Side-chain substitutions in a minibinder against Wohlfahrtiimonas TsaE

The binder covers a surface of the tRNA threonylcarbamoyladenosine biosynthesis protein TsaE from Wohlfahrtiimonas where loops, a strand and a helix meet, and where hydrophobic side chains lie beside charged ones. It is a helical minibinder of 73 residues. All structures and binding outcomes described here are computed predictions, and none has been tested by experiment.

Target sequence: MEPKMIELHSEADTAEIARSLAALIQEFRHNSIKIYLSGDLGAGKTTFSKYFLTALGVTETIKSPTYTIIESYQAGDIAVDHIDLYRIHEEDLYDLGFLEDDHKVWLIEWPEKGGDSLPAPDLLLSLERDEFLTMHLLPETELGQQVLSALNV

Starting binder sequence: SVEDLTVEELEEVAEELERLVEEEVPLEEVKEIVKKVKKRVKNLLKDPEVFPLLVRIIITKNEYEDAIERRRQ

On the target, I69, I70 and L96 provide hydrophobic surface, R87 and H89 lie in a loop, and the acidic E91, D92 and D95 belong to a helix. The starting binder meets them mainly with its third helix, joined by K38 from its second. Each candidate is made from, and compared with, the working design, meaning the best design up to that point. Substitutions are always in the binder.

(1) The D66→L variant is predicted to bind less strongly than the starting design. Binder D66, on helix 3, hydrogen-bonds to target H89. Leucine has no polar side-chain atoms with which to keep that bond, which may explain why the candidate cannot be placed reliably on the target. D66 is retained.

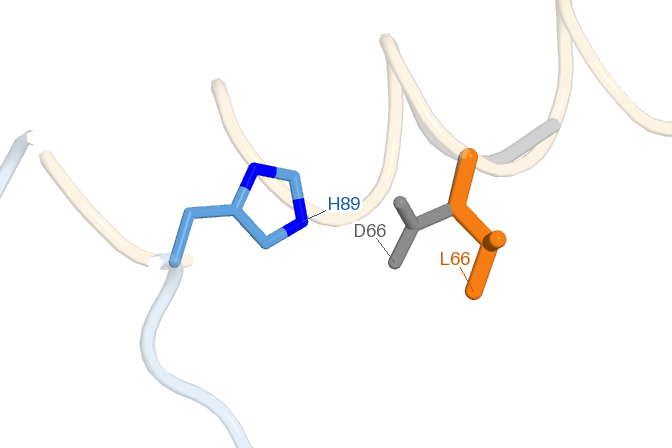
D66→L near target H89, with the variant laid onto the earlier design's pose; in close-ups the old side chain is gray, the new one orange and target residues blue. Here and below, any dashes link polar atoms that lie close in one sampled model; a bond that most other predictions lack is treated as absent in the text.

(2) With I58→V and I59→A together, binding is expected to decrease. These helix 3 isoleucines pack against target D92 and R87, respectively. Both replacements are smaller, and the binding mode becomes uncertain. Lost packing is a plausible cause, although the effect cannot be assigned to either position, and both isoleucines stay.

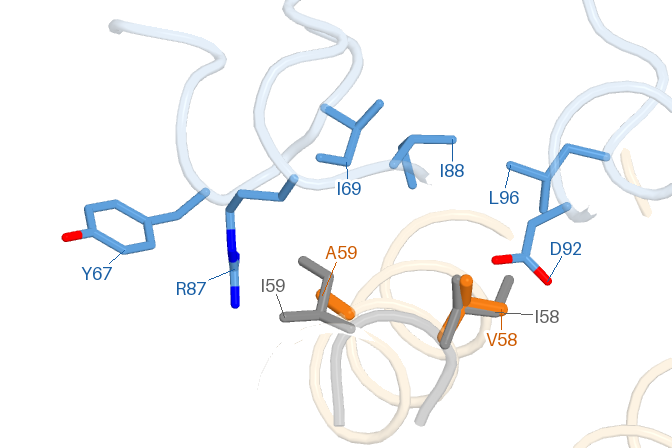
I58→V and I59→A with target Y67, I69, R87, I88, D92 and L96.

(3) Carrying N62→G, the binder is predicted to be about unchanged in binding. Binder N62, on helix 3, hydrogen-bonds to the backbone of target R87 and to H89 and D92, and also rests against H89. Glycine gives up the side chain and makes a backbone hydrogen bond to H89. That bond may partly compensate, or the asparagine may contribute less than its contacts suggest. With no gain, the working design keeps N62.

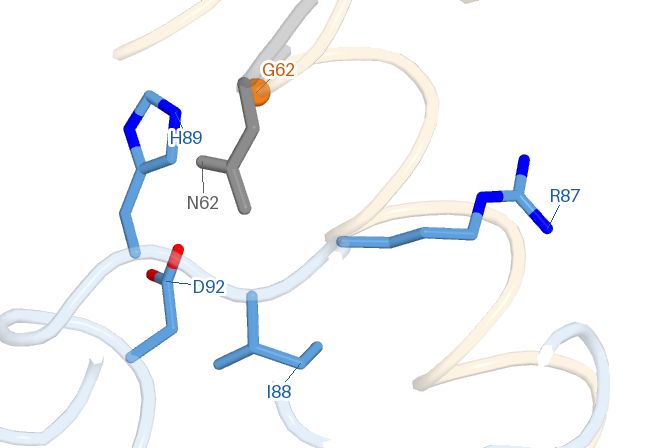
N62→G with target R87, I88, H89 and D92.

(4) I58→K with I59→Y is predicted to give a much poorer binder than the working design. The isoleucines that lie against target D92 and R87 give way to a long cation and a bulky aromatic ring. Lysine could in principle pair with aspartate, but no dependable model of the complex emerges to support this. The new shapes may fit poorly, individually or jointly, and the pair is dropped.

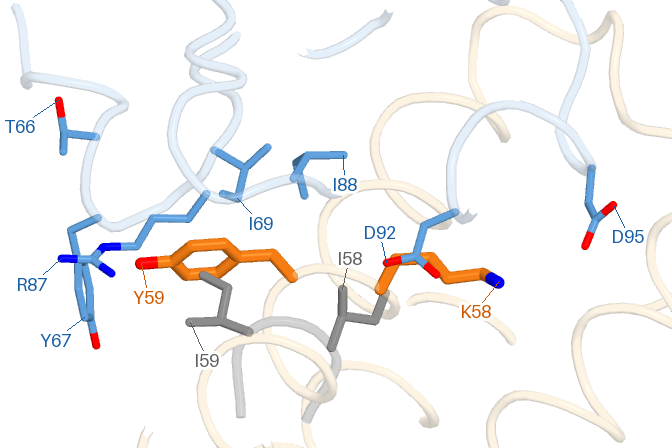
I58→K and I59→Y with target T66, Y67, I69, R87, I88, D92 and D95.

(5) K61→F is expected to be a major setback. From helix 3, binder K61 forms salt bridges with target E91 and D92. Phenylalanine changes both charge and shape, presenting a rigid nonpolar ring to these carboxylates, and the binder's position is no longer well defined. Either difference could contribute. The lysine stays.

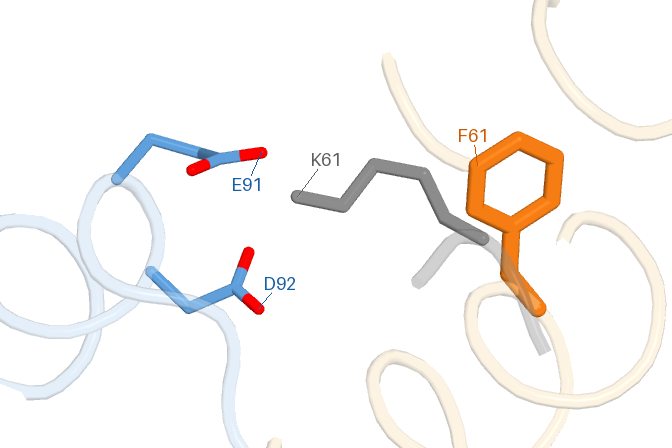
K61→F with target E91 and D92.

(6) The N62→Q variant is predicted to bind more weakly. Glutamine keeps the amide with which binder N62 engages target R87, H89 and D92, but extends it by a methylene group, and the predicted complex is unreliable. Since glycine is tolerated here, crowding is a more likely explanation than lost hydrogen bonds alone. The substitution is not adopted.

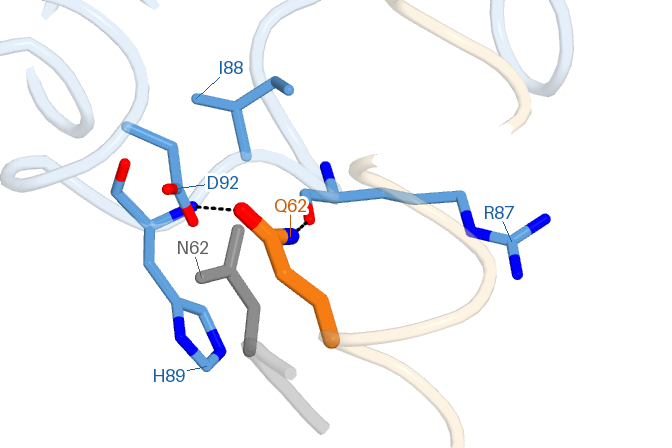
N62→Q with target R87, I88, H89 and D92.

(7) Once I58→Y and D66→E are introduced, binding is expected to fall sharply. Tyrosine adds bulk where binder I58 packs against target D92, while glutamate lengthens the acidic side chain that hydrogen-bonds to target H89. Either could disturb the fit, but the candidate has no trustworthy docked arrangement from which to judge. Neither is carried forward.

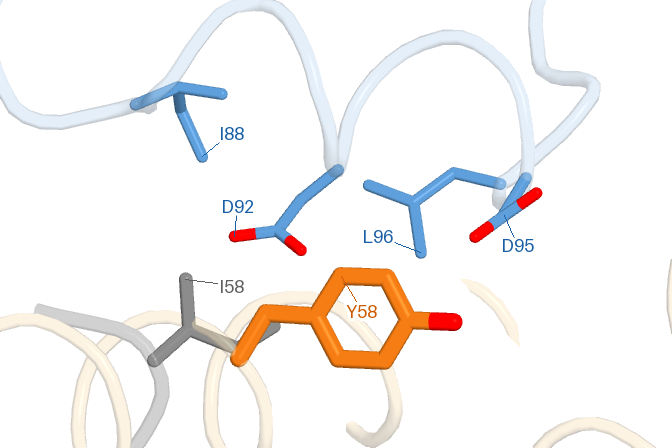
I58→Y with target I88, D92, D95 and L96.

(8) Carrying F51→Y, the binder is predicted to improve in binding. Binder F51, on helix 3, packs against target I70 and L96. Tyrosine keeps the aromatic ring and adds a hydroxyl, and the residue now hydrogen-bonds to the backbone of target T68, in a loop. This suggests that the site rewards a ring that can also reach a polar backbone group. The candidate becomes the working design.

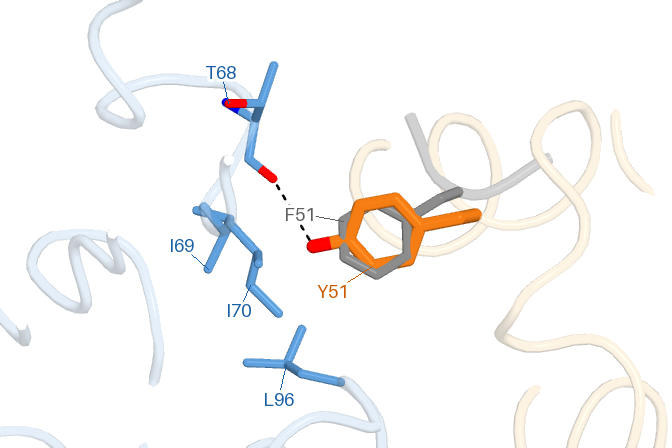
F51→Y with target T68, I69, I70 and L96.

(9) E23→K with K36→E is expected to give a better binder than the working design. Position 23 lies on helix 1 and position 36 on helix 2, and neither touches the target consistently before or after substitution, so the contacts do not explain the gain. The reversals leave net charge unchanged but might alter interactions within the binder. Both join Y51 in the working design, with their separate contributions unknown.

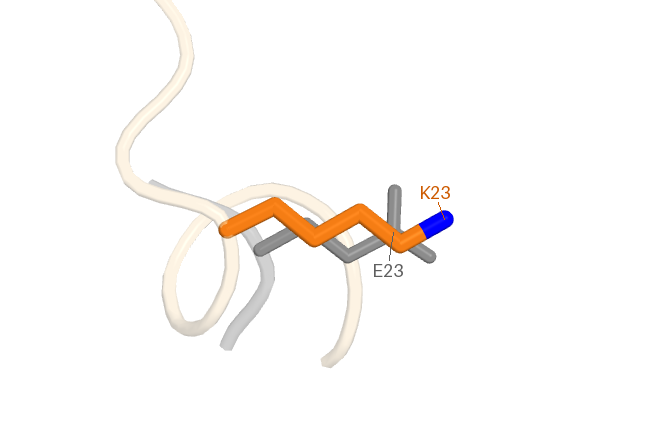
E23→K, with no target residue close enough to be drawn.

(10) Y51→F is predicted to be a step backward. In the working design, binder Y51 hydrogen-bonds to the backbone of target T68 and lies against L96. Restoring phenylalanine gives packing against target I70 and L96 but removes the hydrogen bond. The reversal agrees with candidate 8, now in the presence of K23 and E36, and supports the inference that the hydroxyl is responsible. Y51 is retained.

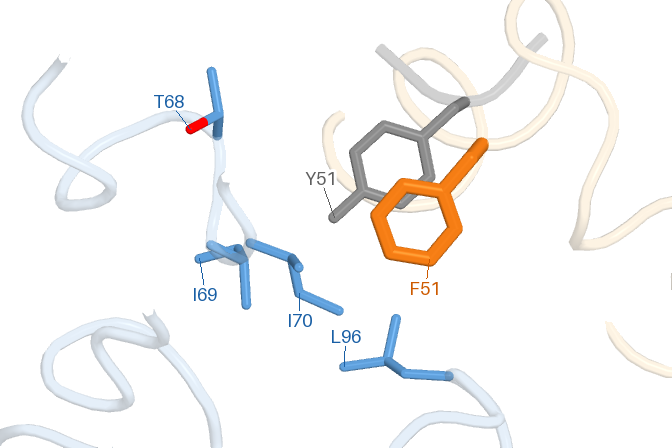
Y51→F with target T68, I69, I70 and L96.

(11) The variant combining K38→R and L54→F is predicted to bind less strongly. On helix 2, arginine reproduces the lysine's salt bridges with target D92 and D95 and its packing against D95. On helix 3, binder L54 touches target L96, whereas phenylalanine touches D95 instead. Trading a hydrophobic partner for an acidic one could be costly, but the arginine cannot be excluded as a cause. The working design keeps K38 and L54.

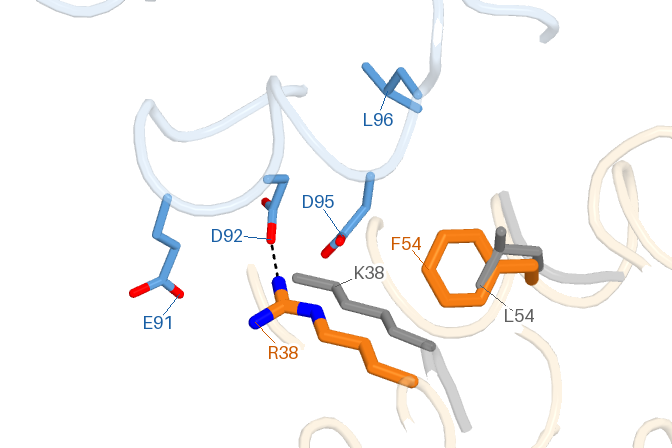
K38→R and L54→F with target E91, D92, D95 and L96.

(12) With I59→W, binding is expected to decrease greatly. Binder I59 packs against target R87, and tryptophan puts a much larger, flat ring system in its place. Such rings can stack on arginine, but here the binder finds no convincing position on the target. This substitution isolates position 59 and suggests that the site suits the compact, branched shape of isoleucine, which stays.

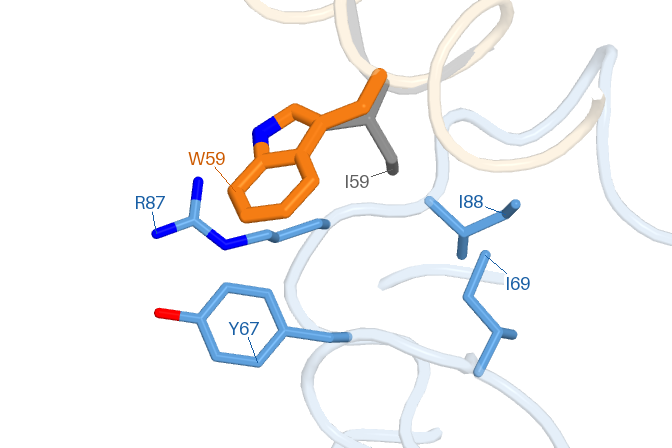
I59→W with target Y67, I69, R87 and I88.

(13) Carrying I59→Q and D66→Q, the binder is predicted to be severely impaired in binding. A polar amide replaces the hydrocarbon against target R87, and a longer, neutral side chain replaces the aspartate bonded to target H89. The modelled complex is too uncertain to show new contacts. Both positions appear sensitive to single substitutions, so either may contribute, and the pair is discarded.

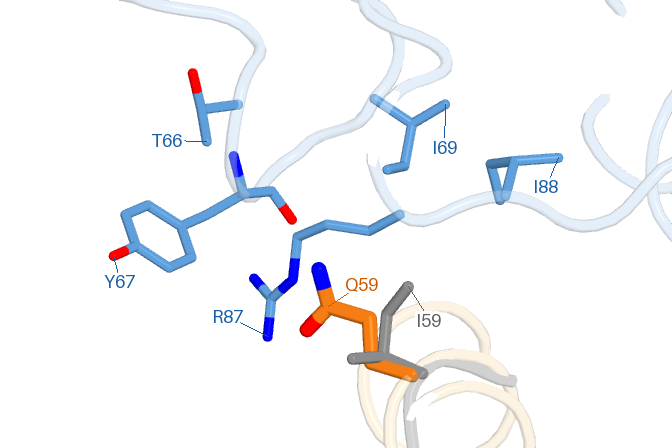
I59→Q with target T66, Y67, I69, R87 and I88, the variant laid onto the earlier design's pose.

(14) K61→L is predicted to give a far poorer binder than the working design. Leucine suits a helix and is smaller than the phenylalanine of candidate 5, but it cannot form salt bridges with target E91 and D92, and the binding mode is again unresolved. Aromatic bulk alone therefore seems insufficient to explain the sensitivity of this position. K61 is kept.

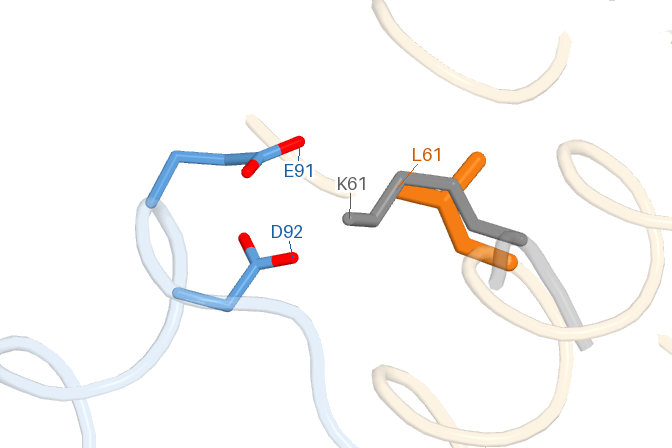
K61→L with target E91 and D92.

(15) K61→R brings a large loss in computed binding. Arginine preserves the positive charge and the salt bridges to target E91 and D92, so the contacts do not account for the result. Taken with phenylalanine and leucine, it suggests that the site needs something more specific than charge, perhaps the reach or small terminal group of lysine. The working design is unchanged.

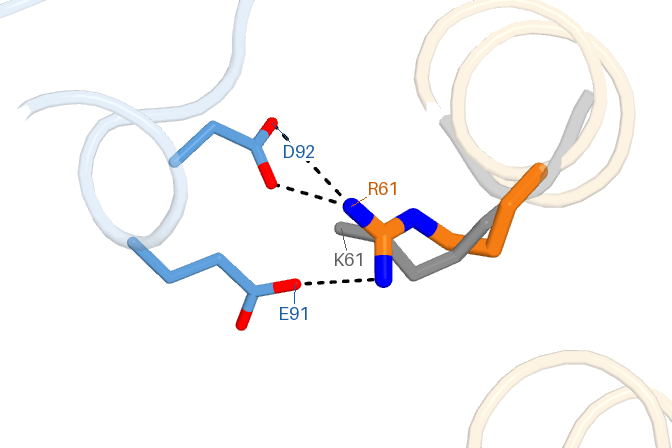
K61→R with target E91 and D92.

(16) The E65→D variant is predicted to bind about as strongly as the working design. Binder E65, on helix 3, hydrogen-bonds to and packs against target H89, but also sits near the like charge of target E91. The shorter aspartate keeps the packing and loses both the hydrogen bond and the close approach to E91. These effects may roughly cancel, and E65 remains.

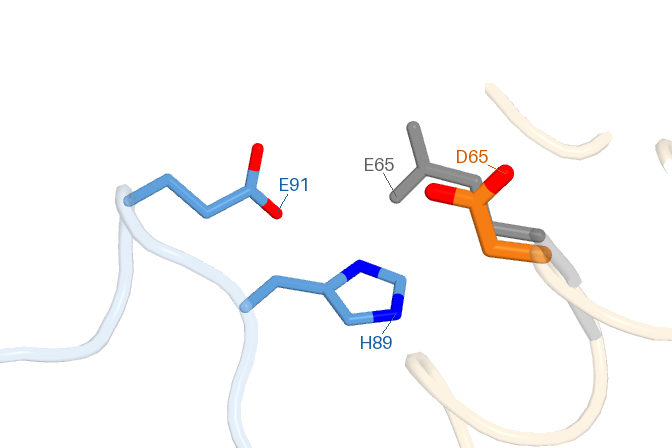
E65→D with target H89 and E91.

(17) Once N62→H is introduced, binding is expected to drop steeply. Histidine can donate and accept hydrogen bonds, but its ring is bulkier than the asparagine that fits among target R87, H89 and D92, and no reliable placement results. Together with the glycine and glutamine candidates, this points to limited room at position 62. The asparagine is retained.

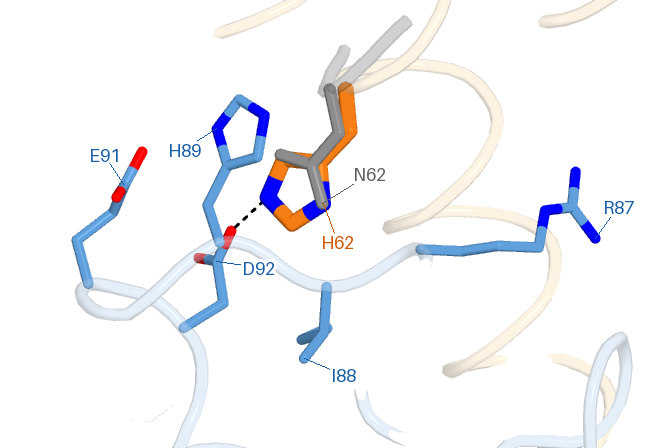
N62→H with target R87, I88, H89, E91 and D92.

(18) Carrying L44→P, the binder is predicted to gain in binding. Binder L44, in the loop between helices 2 and 3, makes no persistent contact with the target. Proline packs against target L96, and the neighboring binder L45 gains contacts with target I70 and F98. Because proline restricts the backbone, it may hold the loop in a shape that brings both residues onto this hydrophobic patch. The substitution is adopted.

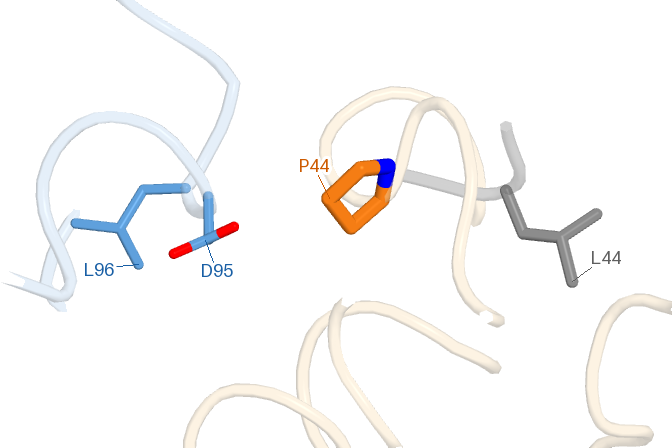
L44→P with target D95 and L96, the old binder laid onto the new pose.

Candidate 18 is the best design overall. It carries E23→K, K36→E, L44→P and F51→Y, has a confidently modelled interface, and is predicted to bind far better than the starting design.

Final binder sequence: SVEDLTVEELEEVAEELERLVEKEVPLEEVKEIVKEVKKRVKNPLKDPEVYPLLVRIIITKNEYEDAIERRRQ

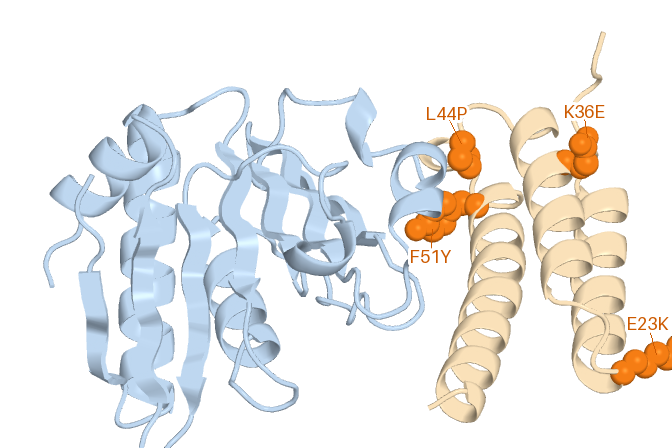
The whole final complex, with the target in pale blue, the binder in pale orange and side chains that differ from the start as orange spheres.

On the hydrophobic part of this target, the predictions favor coverage by both loop and helix. Binder P44 meets target L96, binder L45 meets target I70, G97 and F98, and binder V55 meets target I69 and L96. Position 51 is best served by tyrosine, which packs against target I70 and bonds to the T68 backbone. Isoleucine remains preferred at 58, against target D92 and L96, and at 59, against target R87, although position 58 is only varied in combination.

On the polar part, the predictions favor lysine specifically at binder position 61, facing target E91 and D92, with binder K38 pairing with target D92 and D95 and binder E63 with target R87. Around target H89 they favor a small residue at 62 (asparagine or glycine), aspartate at 66, and either acidic residue at 65. Away from the interface, they favor K23 and E36 as a pair. They weigh against tryptophan at 59, nonpolar residues or arginine at 61, glutamine or histidine at 62, leucine at 66, and removal of the hydroxyl at 51.